# Reading the interface of a minibinder against a GAF domain protein

The starting design is a helical minibinder of 78 residues, set against a mostly helical surface of a GAF domain-containing protein from Saccharopolyspora.

Target: MWFDKTKEEIPQTMESMARAIHVERTLPNILARITSLAVELVPSCHYSGVLLVFEKEVVTAMASSTLVVETNHLQGQLKEGPCFDAAWEETSYRVVDMRTEKRWPHFIPGARQLGVGSMIGYQLYAEQDGIAALDLYSTQPYGFTSLCEQYGRILASHAAVALNCSSTEQIAELAR

Starting design: MEEKFEEALKKIEEAIKSKELSIEEKIEIIAENLNELAKSGGEEYFKALQSLVKFMSKEELKEFYKKFKPIEEIELVE

In silico complex, binder last:
């Protein structure tokens, strides 16, 4: 996908993402733009959303489809999953192939039934009042390359900035 | 090329950690160099965004969002 482009074309795409995100002025609109850009620009990314753990409950703060809501609900019911476990890690959790992943033995079968082939979870926010993660999903195993991870990290960084400049009340409103 | 982007990242990190710069001065330095790093599309841009999240206060980040010009405005004839 992006490896066919010249080095000069990659920077232009990053500038376009930054521009599209910065025209938005509210936390929900920023997150909506980021999840939309993930589906639009990240190769093989079919669904994206933001998982929020607020007051120890898993909530979908933003979703590009109902699949995101369903996978977040599953993680919340099980208290298990890549995005649910993000609190202790400084980096992303990546499931390269749902068929062979063993770290989340109760989440993975449910996610496969929903059609998830691979996924990445990026930590966005980890404070005492809650955690948040950006989720990228593909229906294909091995859906995400290193280039996909570069775009995902940038999108996640923008979401993290937006969340970290927000008040607890603004974050709580996403939980509703 | 890479040296140019590494220097921009260092300027951002120094501005974030400065105890002498005003919030407005910090934001100006950060915005200028972040726009330069966005042209790289690479690791330095990601590290700069991470540094903003890790080390800037909530107040500073809010001011950054208010004053950071969209890249679209920077690319216009000005």

Binder helix 3 runs along target residues R153 to V161. Its E43 forms a salt bridge with target R153, its Y45 hydrogen-bonds to target H158, and its F46, L49 and V53 supply hydrophobic packing. From helix 4, K58, L61 and Y65 meet the area around target N164 and C165, while the following loop reaches target R19 and H22.

All structures and binding effects here are a computational model's presumably plausible estimates, not measurements.

## 1. A38I

What happens when an alanine in binder helix 2 grows into isoleucine?

Result: A38I is predicted to be beneficial and becomes the working design. Alanine only grazes target P11, M14 and E15, whereas isoleucine rests against E15 and A18, probably because its extra carbons span a gap. Binder P70 also gains contact with target H22.

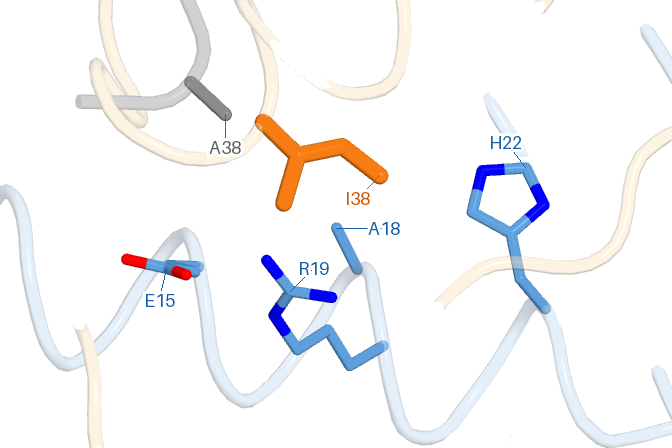
A38I near target E15, A18, R19 and H22, with the old side chain gray, the new one orange and target residues blue. Throughout, dashed lines are the polar contacts of just the one model drawn; only those that persist from model to model count as bonds in the text.

## 2. I30V+A48G

Do smaller residues in binder helices 2 and 3 matter?

Result: I30V+A48G is predicted to be strongly beneficial, and both substitutions are kept. Neither position consistently touches the target, before or after. Elsewhere, binder I38 and Y45 trade target A18 for M14, and binder L49 gains target I154. Y45 stops packing against target H158 but retains its hydrogen bond. The helices may settle differently, though neither substitution can be credited alone.

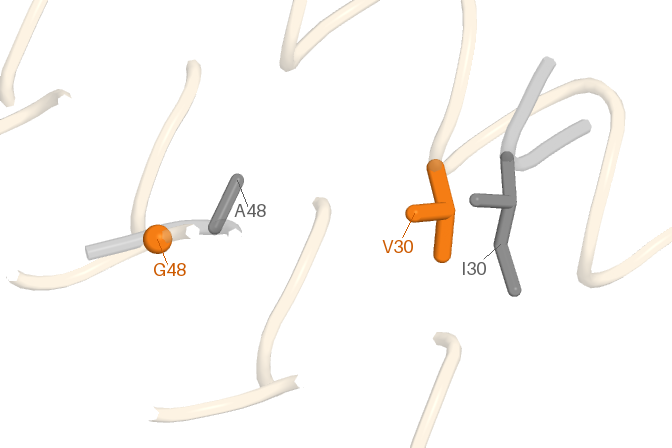
I30V+A48G, with no target residue near enough to draw.

## 3. Y45L

How does leucine compare with tyrosine in helix 3?

Result: The prediction for Y45L is strongly deleterious. Tyrosine lies against target M14 and I154 and hydrogen-bonds to H158, while the mutant cannot be placed reliably. Leucine is hydrophobic too, but the missing ring and hydroxyl may be what this site needs.

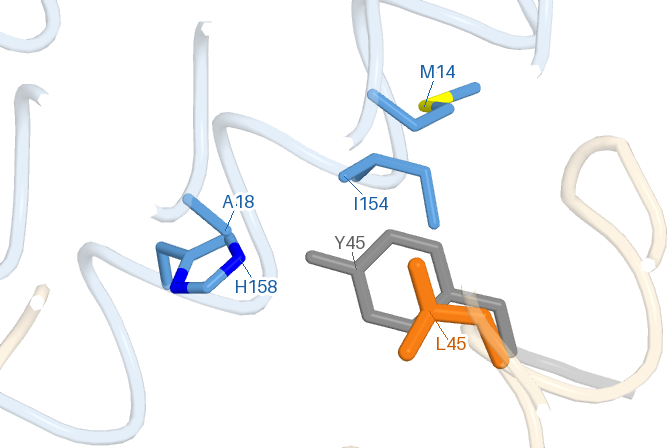
Y45L overlaid on the working design's pose, with target M14, A18, I154 and H158.

## 4. E43L

What if a glutamate in helix 3 becomes hydrophobic?

Result: E43L is predicted to be strongly deleterious. The salt bridge to target R153 disappears, and leucine finds no lasting contact in exchange. This suggests that the charge pair is important.

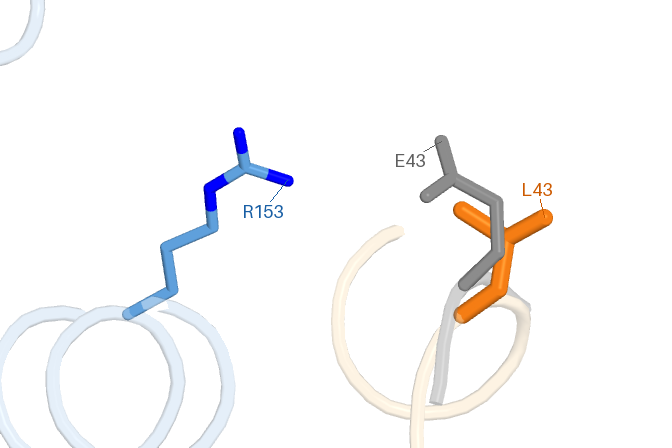
E43L beside target R153.

## 5. E43D+K58W

What comes of a shorter acid in helix 3 and a tryptophan in helix 4?

Result: Together, E43D+K58W is predicted to be strongly deleterious, leaving the binding mode uncertain. In the working design, E43 pairs with target R153, while K58 touches target C165 and S166 and hydrogen-bonds to the latter's backbone. Aspartate may fall short, tryptophan may fit poorly, or both.

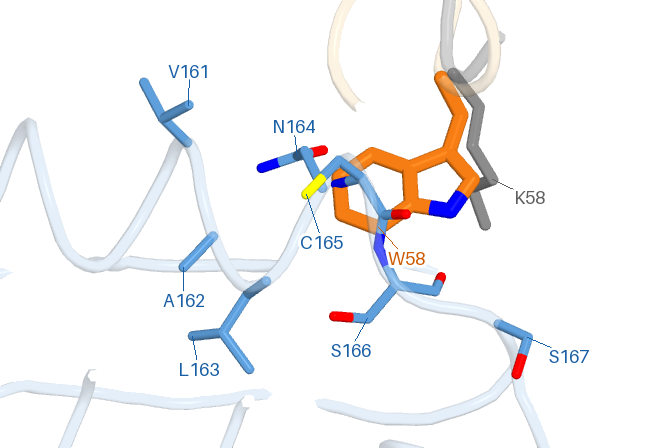
K58W overlaid on the working design's pose, with target V161 through S167.

## 6. L61F

Does an aromatic ring suit this position in helix 4?

Result: A strongly deleterious effect is predicted for L61F. Leucine sits against target N164 and C165, and with phenylalanine no dependable complex emerges. The rigid ring may be too large for the space.

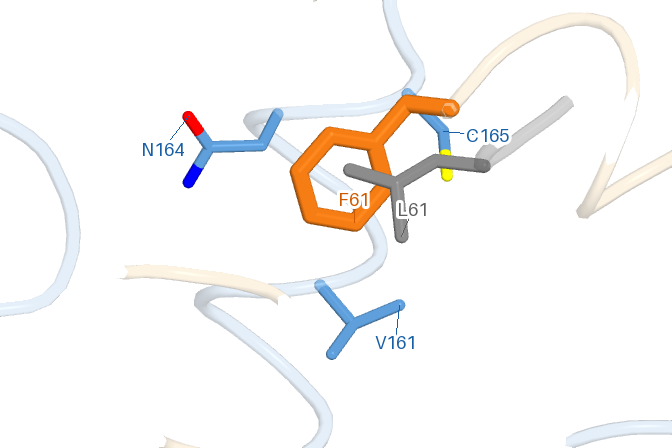
L61F with target V161, N164 and C165.

## 7. Y45I+F68Q

What follows from replacing aromatics in helix 3 and the C-terminal loop?

Result: Y45I+F68Q is predicted to be strongly deleterious. The mutant, whose placement is uncertain, gives up both the tyrosine at target M14, I154 and H158 and the phenyl ring at target H22. Either loss could be responsible.

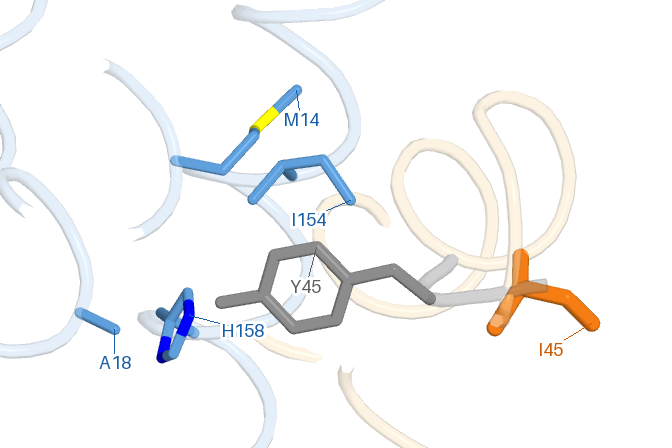
Y45I overlaid on the working design's pose, with target M14, A18, I154 and H158.

## 8. K39E+G41H

How does the binder respond to a charge reversal in helix 2 and a histidine in the next loop?

Result: K39E+G41H is predicted to be strongly deleterious, with no trustworthy docking. Beforehand, binder K39 only brushes target P11, and binder G41 skims target I10, P11, M14 and Q150. Such faint contacts explain little, though the turn might need glycine's flexibility.

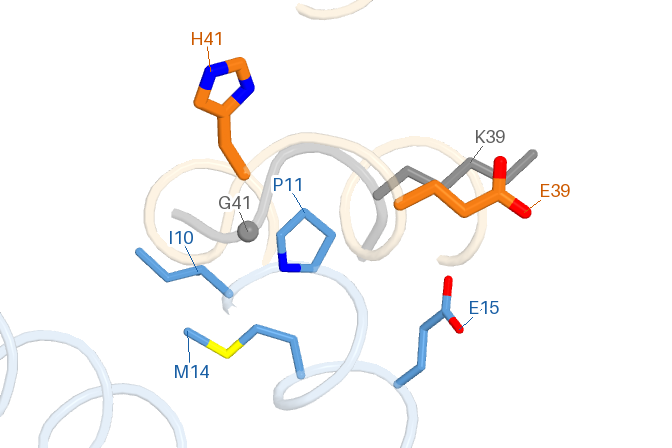
K39E+G41H overlaid on the working design's pose, with target I10, P11, M14 and E15.

## 9. F5I+P70F

What if helix 1 loses a phenylalanine and the C-terminal loop gains one?

Result: For F5I+P70F, the prediction is strongly deleterious and the bound arrangement unclear. Binder F5 has no stable target contact, whereas P70 nestles against target A18, R19 and H22. Replacing proline could disrupt that fit, or F5I could disturb the binder's fold.

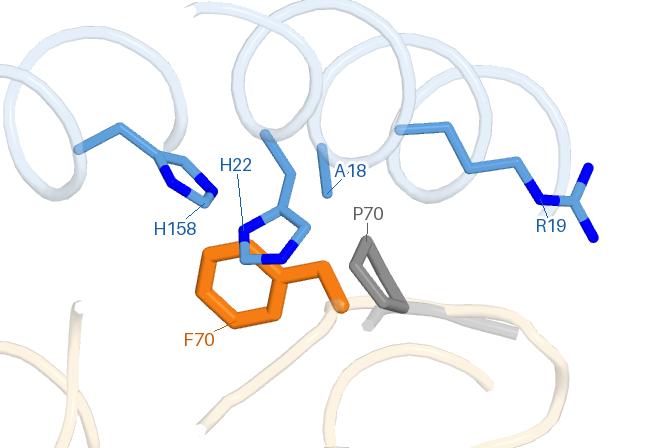
P70F with target A18, R19, H22 and H158.

## 10. I38M

Does a longer, flexible side chain in helix 2 change things?

Result: I38M is predicted to be neutral, so isoleucine stays. Methionine keeps the contact with target E15 and exchanges M14 for A18. The site seems to accept either hydrophobic shape.

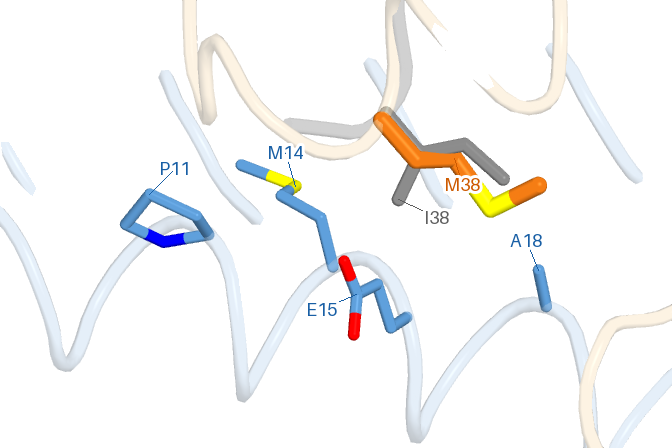
I38M with target P11, M14, E15 and A18.

## 11. F46L

What does leucine do in place of the phenylalanine in helix 3?

Result: F46L is predicted to be strongly deleterious. Leucine still touches target R153 and even adds I154. However, binder I38 and Y45 lose target M14, and binder L49 loses target I154. The ring may hold the helix in a position that serves its neighbours.

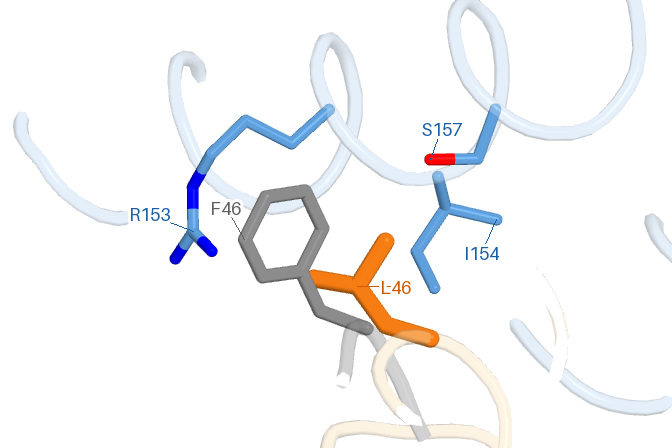
F46L with target R153, I154 and S157.

## 12. Y45I

How does isoleucine at binder position 45 fare alone?

Result: By itself, Y45I is predicted to be strongly deleterious. As with leucine, no convincing complex forms in the model. Aliphatic bulk apparently cannot replace tyrosine's packing against target M14 and I154 together with its hydrogen bond to H158.

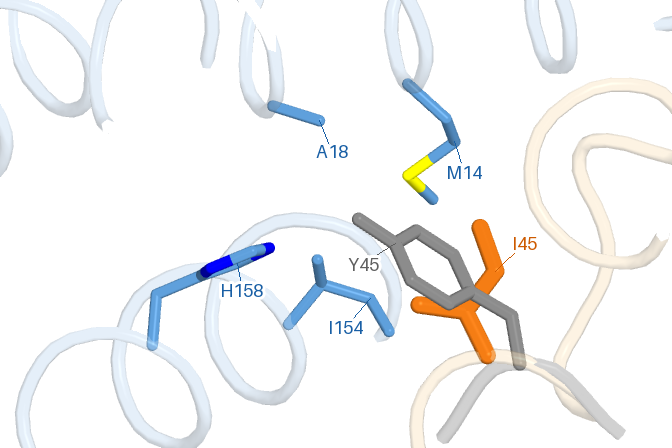
Y45I alone, overlaid on the working design's pose, with target M14, A18, I154 and H158.

## 13. L61I

Does moving a side chain's branch point matter in helix 4?

Result: L61I is predicted to be deleterious, though less so than L61F. Isoleucine keeps target C165 but loses N164. Binder K58 shifts from target C165 and S166 to N164, and binder K62 loses target C165. Since the side chains are isomers, shape is the likely cause.

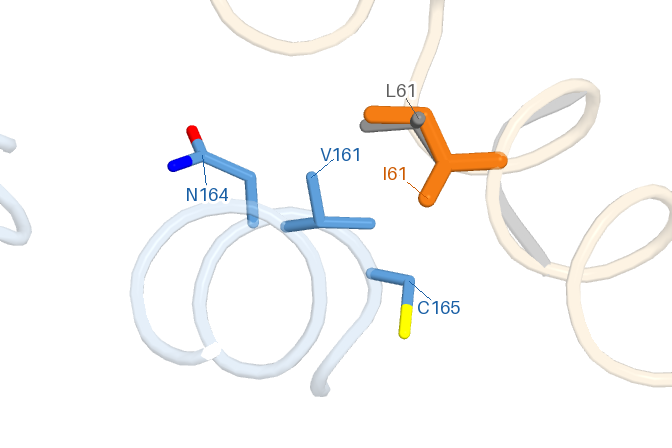
L61I with target V161, N164 and C165.

## 14. L49Y

What happens with tyrosine in the middle of helix 3?

Result: The L49Y mutant is predicted to be strongly deleterious. Tyrosine retains target S157 and H158 but swaps I154 for V161. Binder Q50 loses its hydrogen bond to target S157, and binder K58 its packing against target S166. The larger ring may push the surfaces out of register.

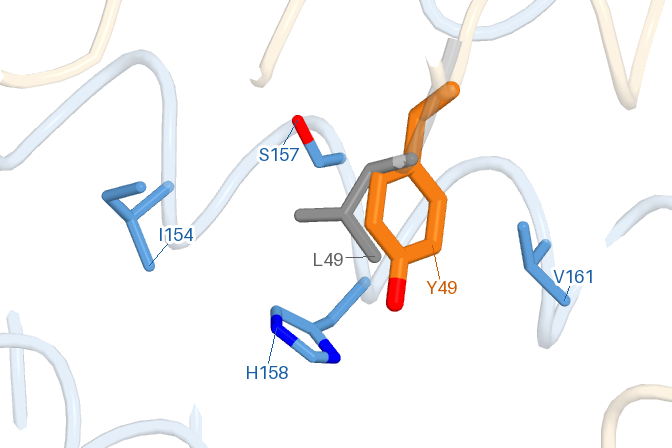
L49Y with target I154, S157, H158 and V161.

## 15. K62R

What does exchanging one positive residue for another do in helix 4?

Result: A neutral effect is predicted for K62R, and lysine is retained. Arginine preserves packing against target C165 and adds a hydrogen bond to its backbone, while binder E72 gains a salt bridge with target R19. Binder K58 loses packing against target C165 and S166, perhaps offsetting these gains.

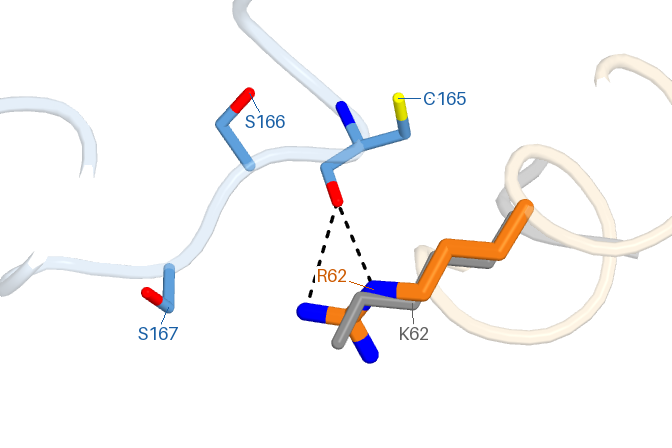
K62R with target C165, S166 and S167.

## 16. K58L

How does leucine fare in place of a lysine in helix 4?

Result: K58L is predicted to be strongly deleterious, and the binder's position becomes doubtful. Lysine lies along target C165 and S166 and hydrogen-bonds to the S166 backbone. Leucine's side chain cannot make that bond, which may explain the outcome.

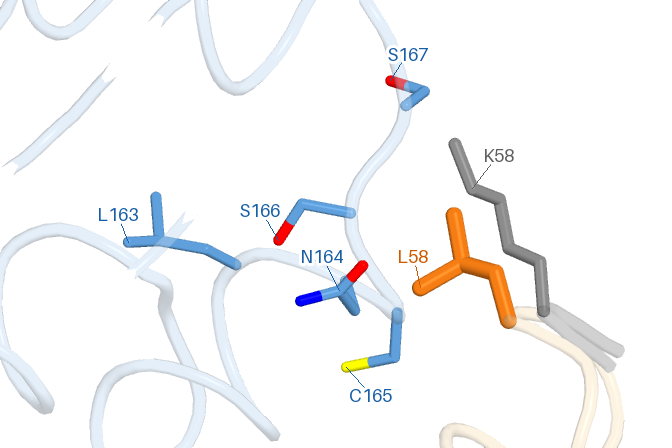
K58L overlaid on the working design's pose, with target L163 through S167.

## 17. F68Y

What does adding a hydroxyl to the ring in the C-terminal loop do?

Result: F68Y is predicted to be beneficial and joins the working design. Both rings rest against target H22. Binder K58 loses packing against target S166 but keeps its hydrogen bond. These contacts do not explain the gain.

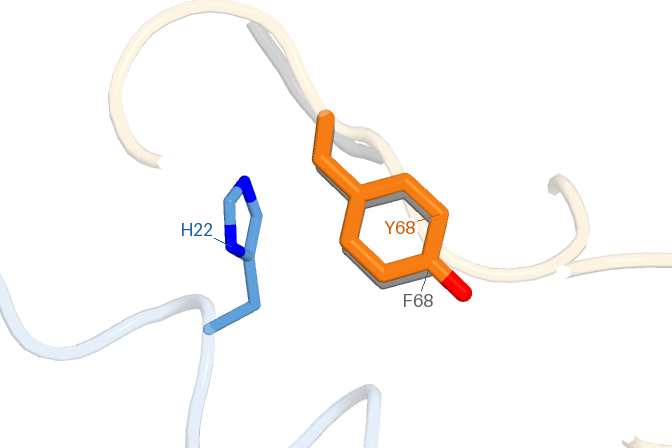
F68Y beside target H22.

## What this target wants

The best design is I30V+A38I+A48G+F68Y, a combination predicted to be strongly beneficial relative to the start, with a confidently modelled interface.

Final design: MEEKFEEALKKIEEAIKSKELSIEEKIEIVAENLNELIKSGGEEYFKGLQSLVKFMSKEELKEFYKKYKPIEEIELVE

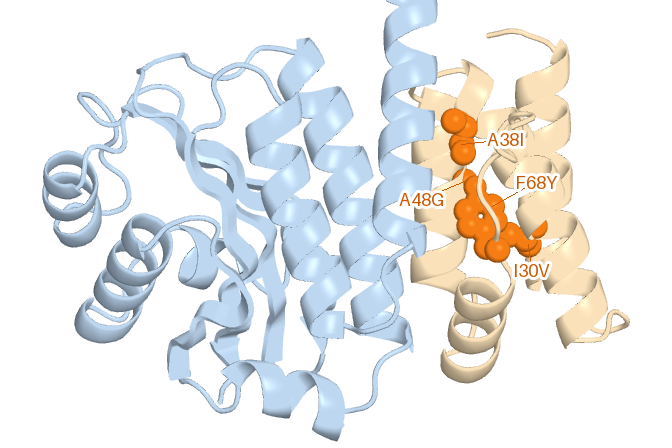
The final complex, with the target pale blue, the binder pale orange and side chains that differ from the start as orange spheres.

The predictions favor an interface built on binder helix 3: glutamate at 43 for target R153, tyrosine at 45 for target M14, I154 and H158, phenylalanine at 46 for target R153 and I154, and leucine at 49 for target I154, S157 and H158.

Around this core, they favor isoleucine or methionine at binder position 38, lysine at 58 for the target S166 backbone, leucine at 61 for target N164 and C165, and tyrosine at 68 for target H22. Binder position 62 accepts lysine or arginine, and the binder's small V30 and G48 are favored as a pair, without steady target contact.

The predictions argue against removing the charge at binder position 43 or 58, putting aliphatic residues at 45 or 46, placing aromatic rings at 49 or 61, and moving the branch point at 61.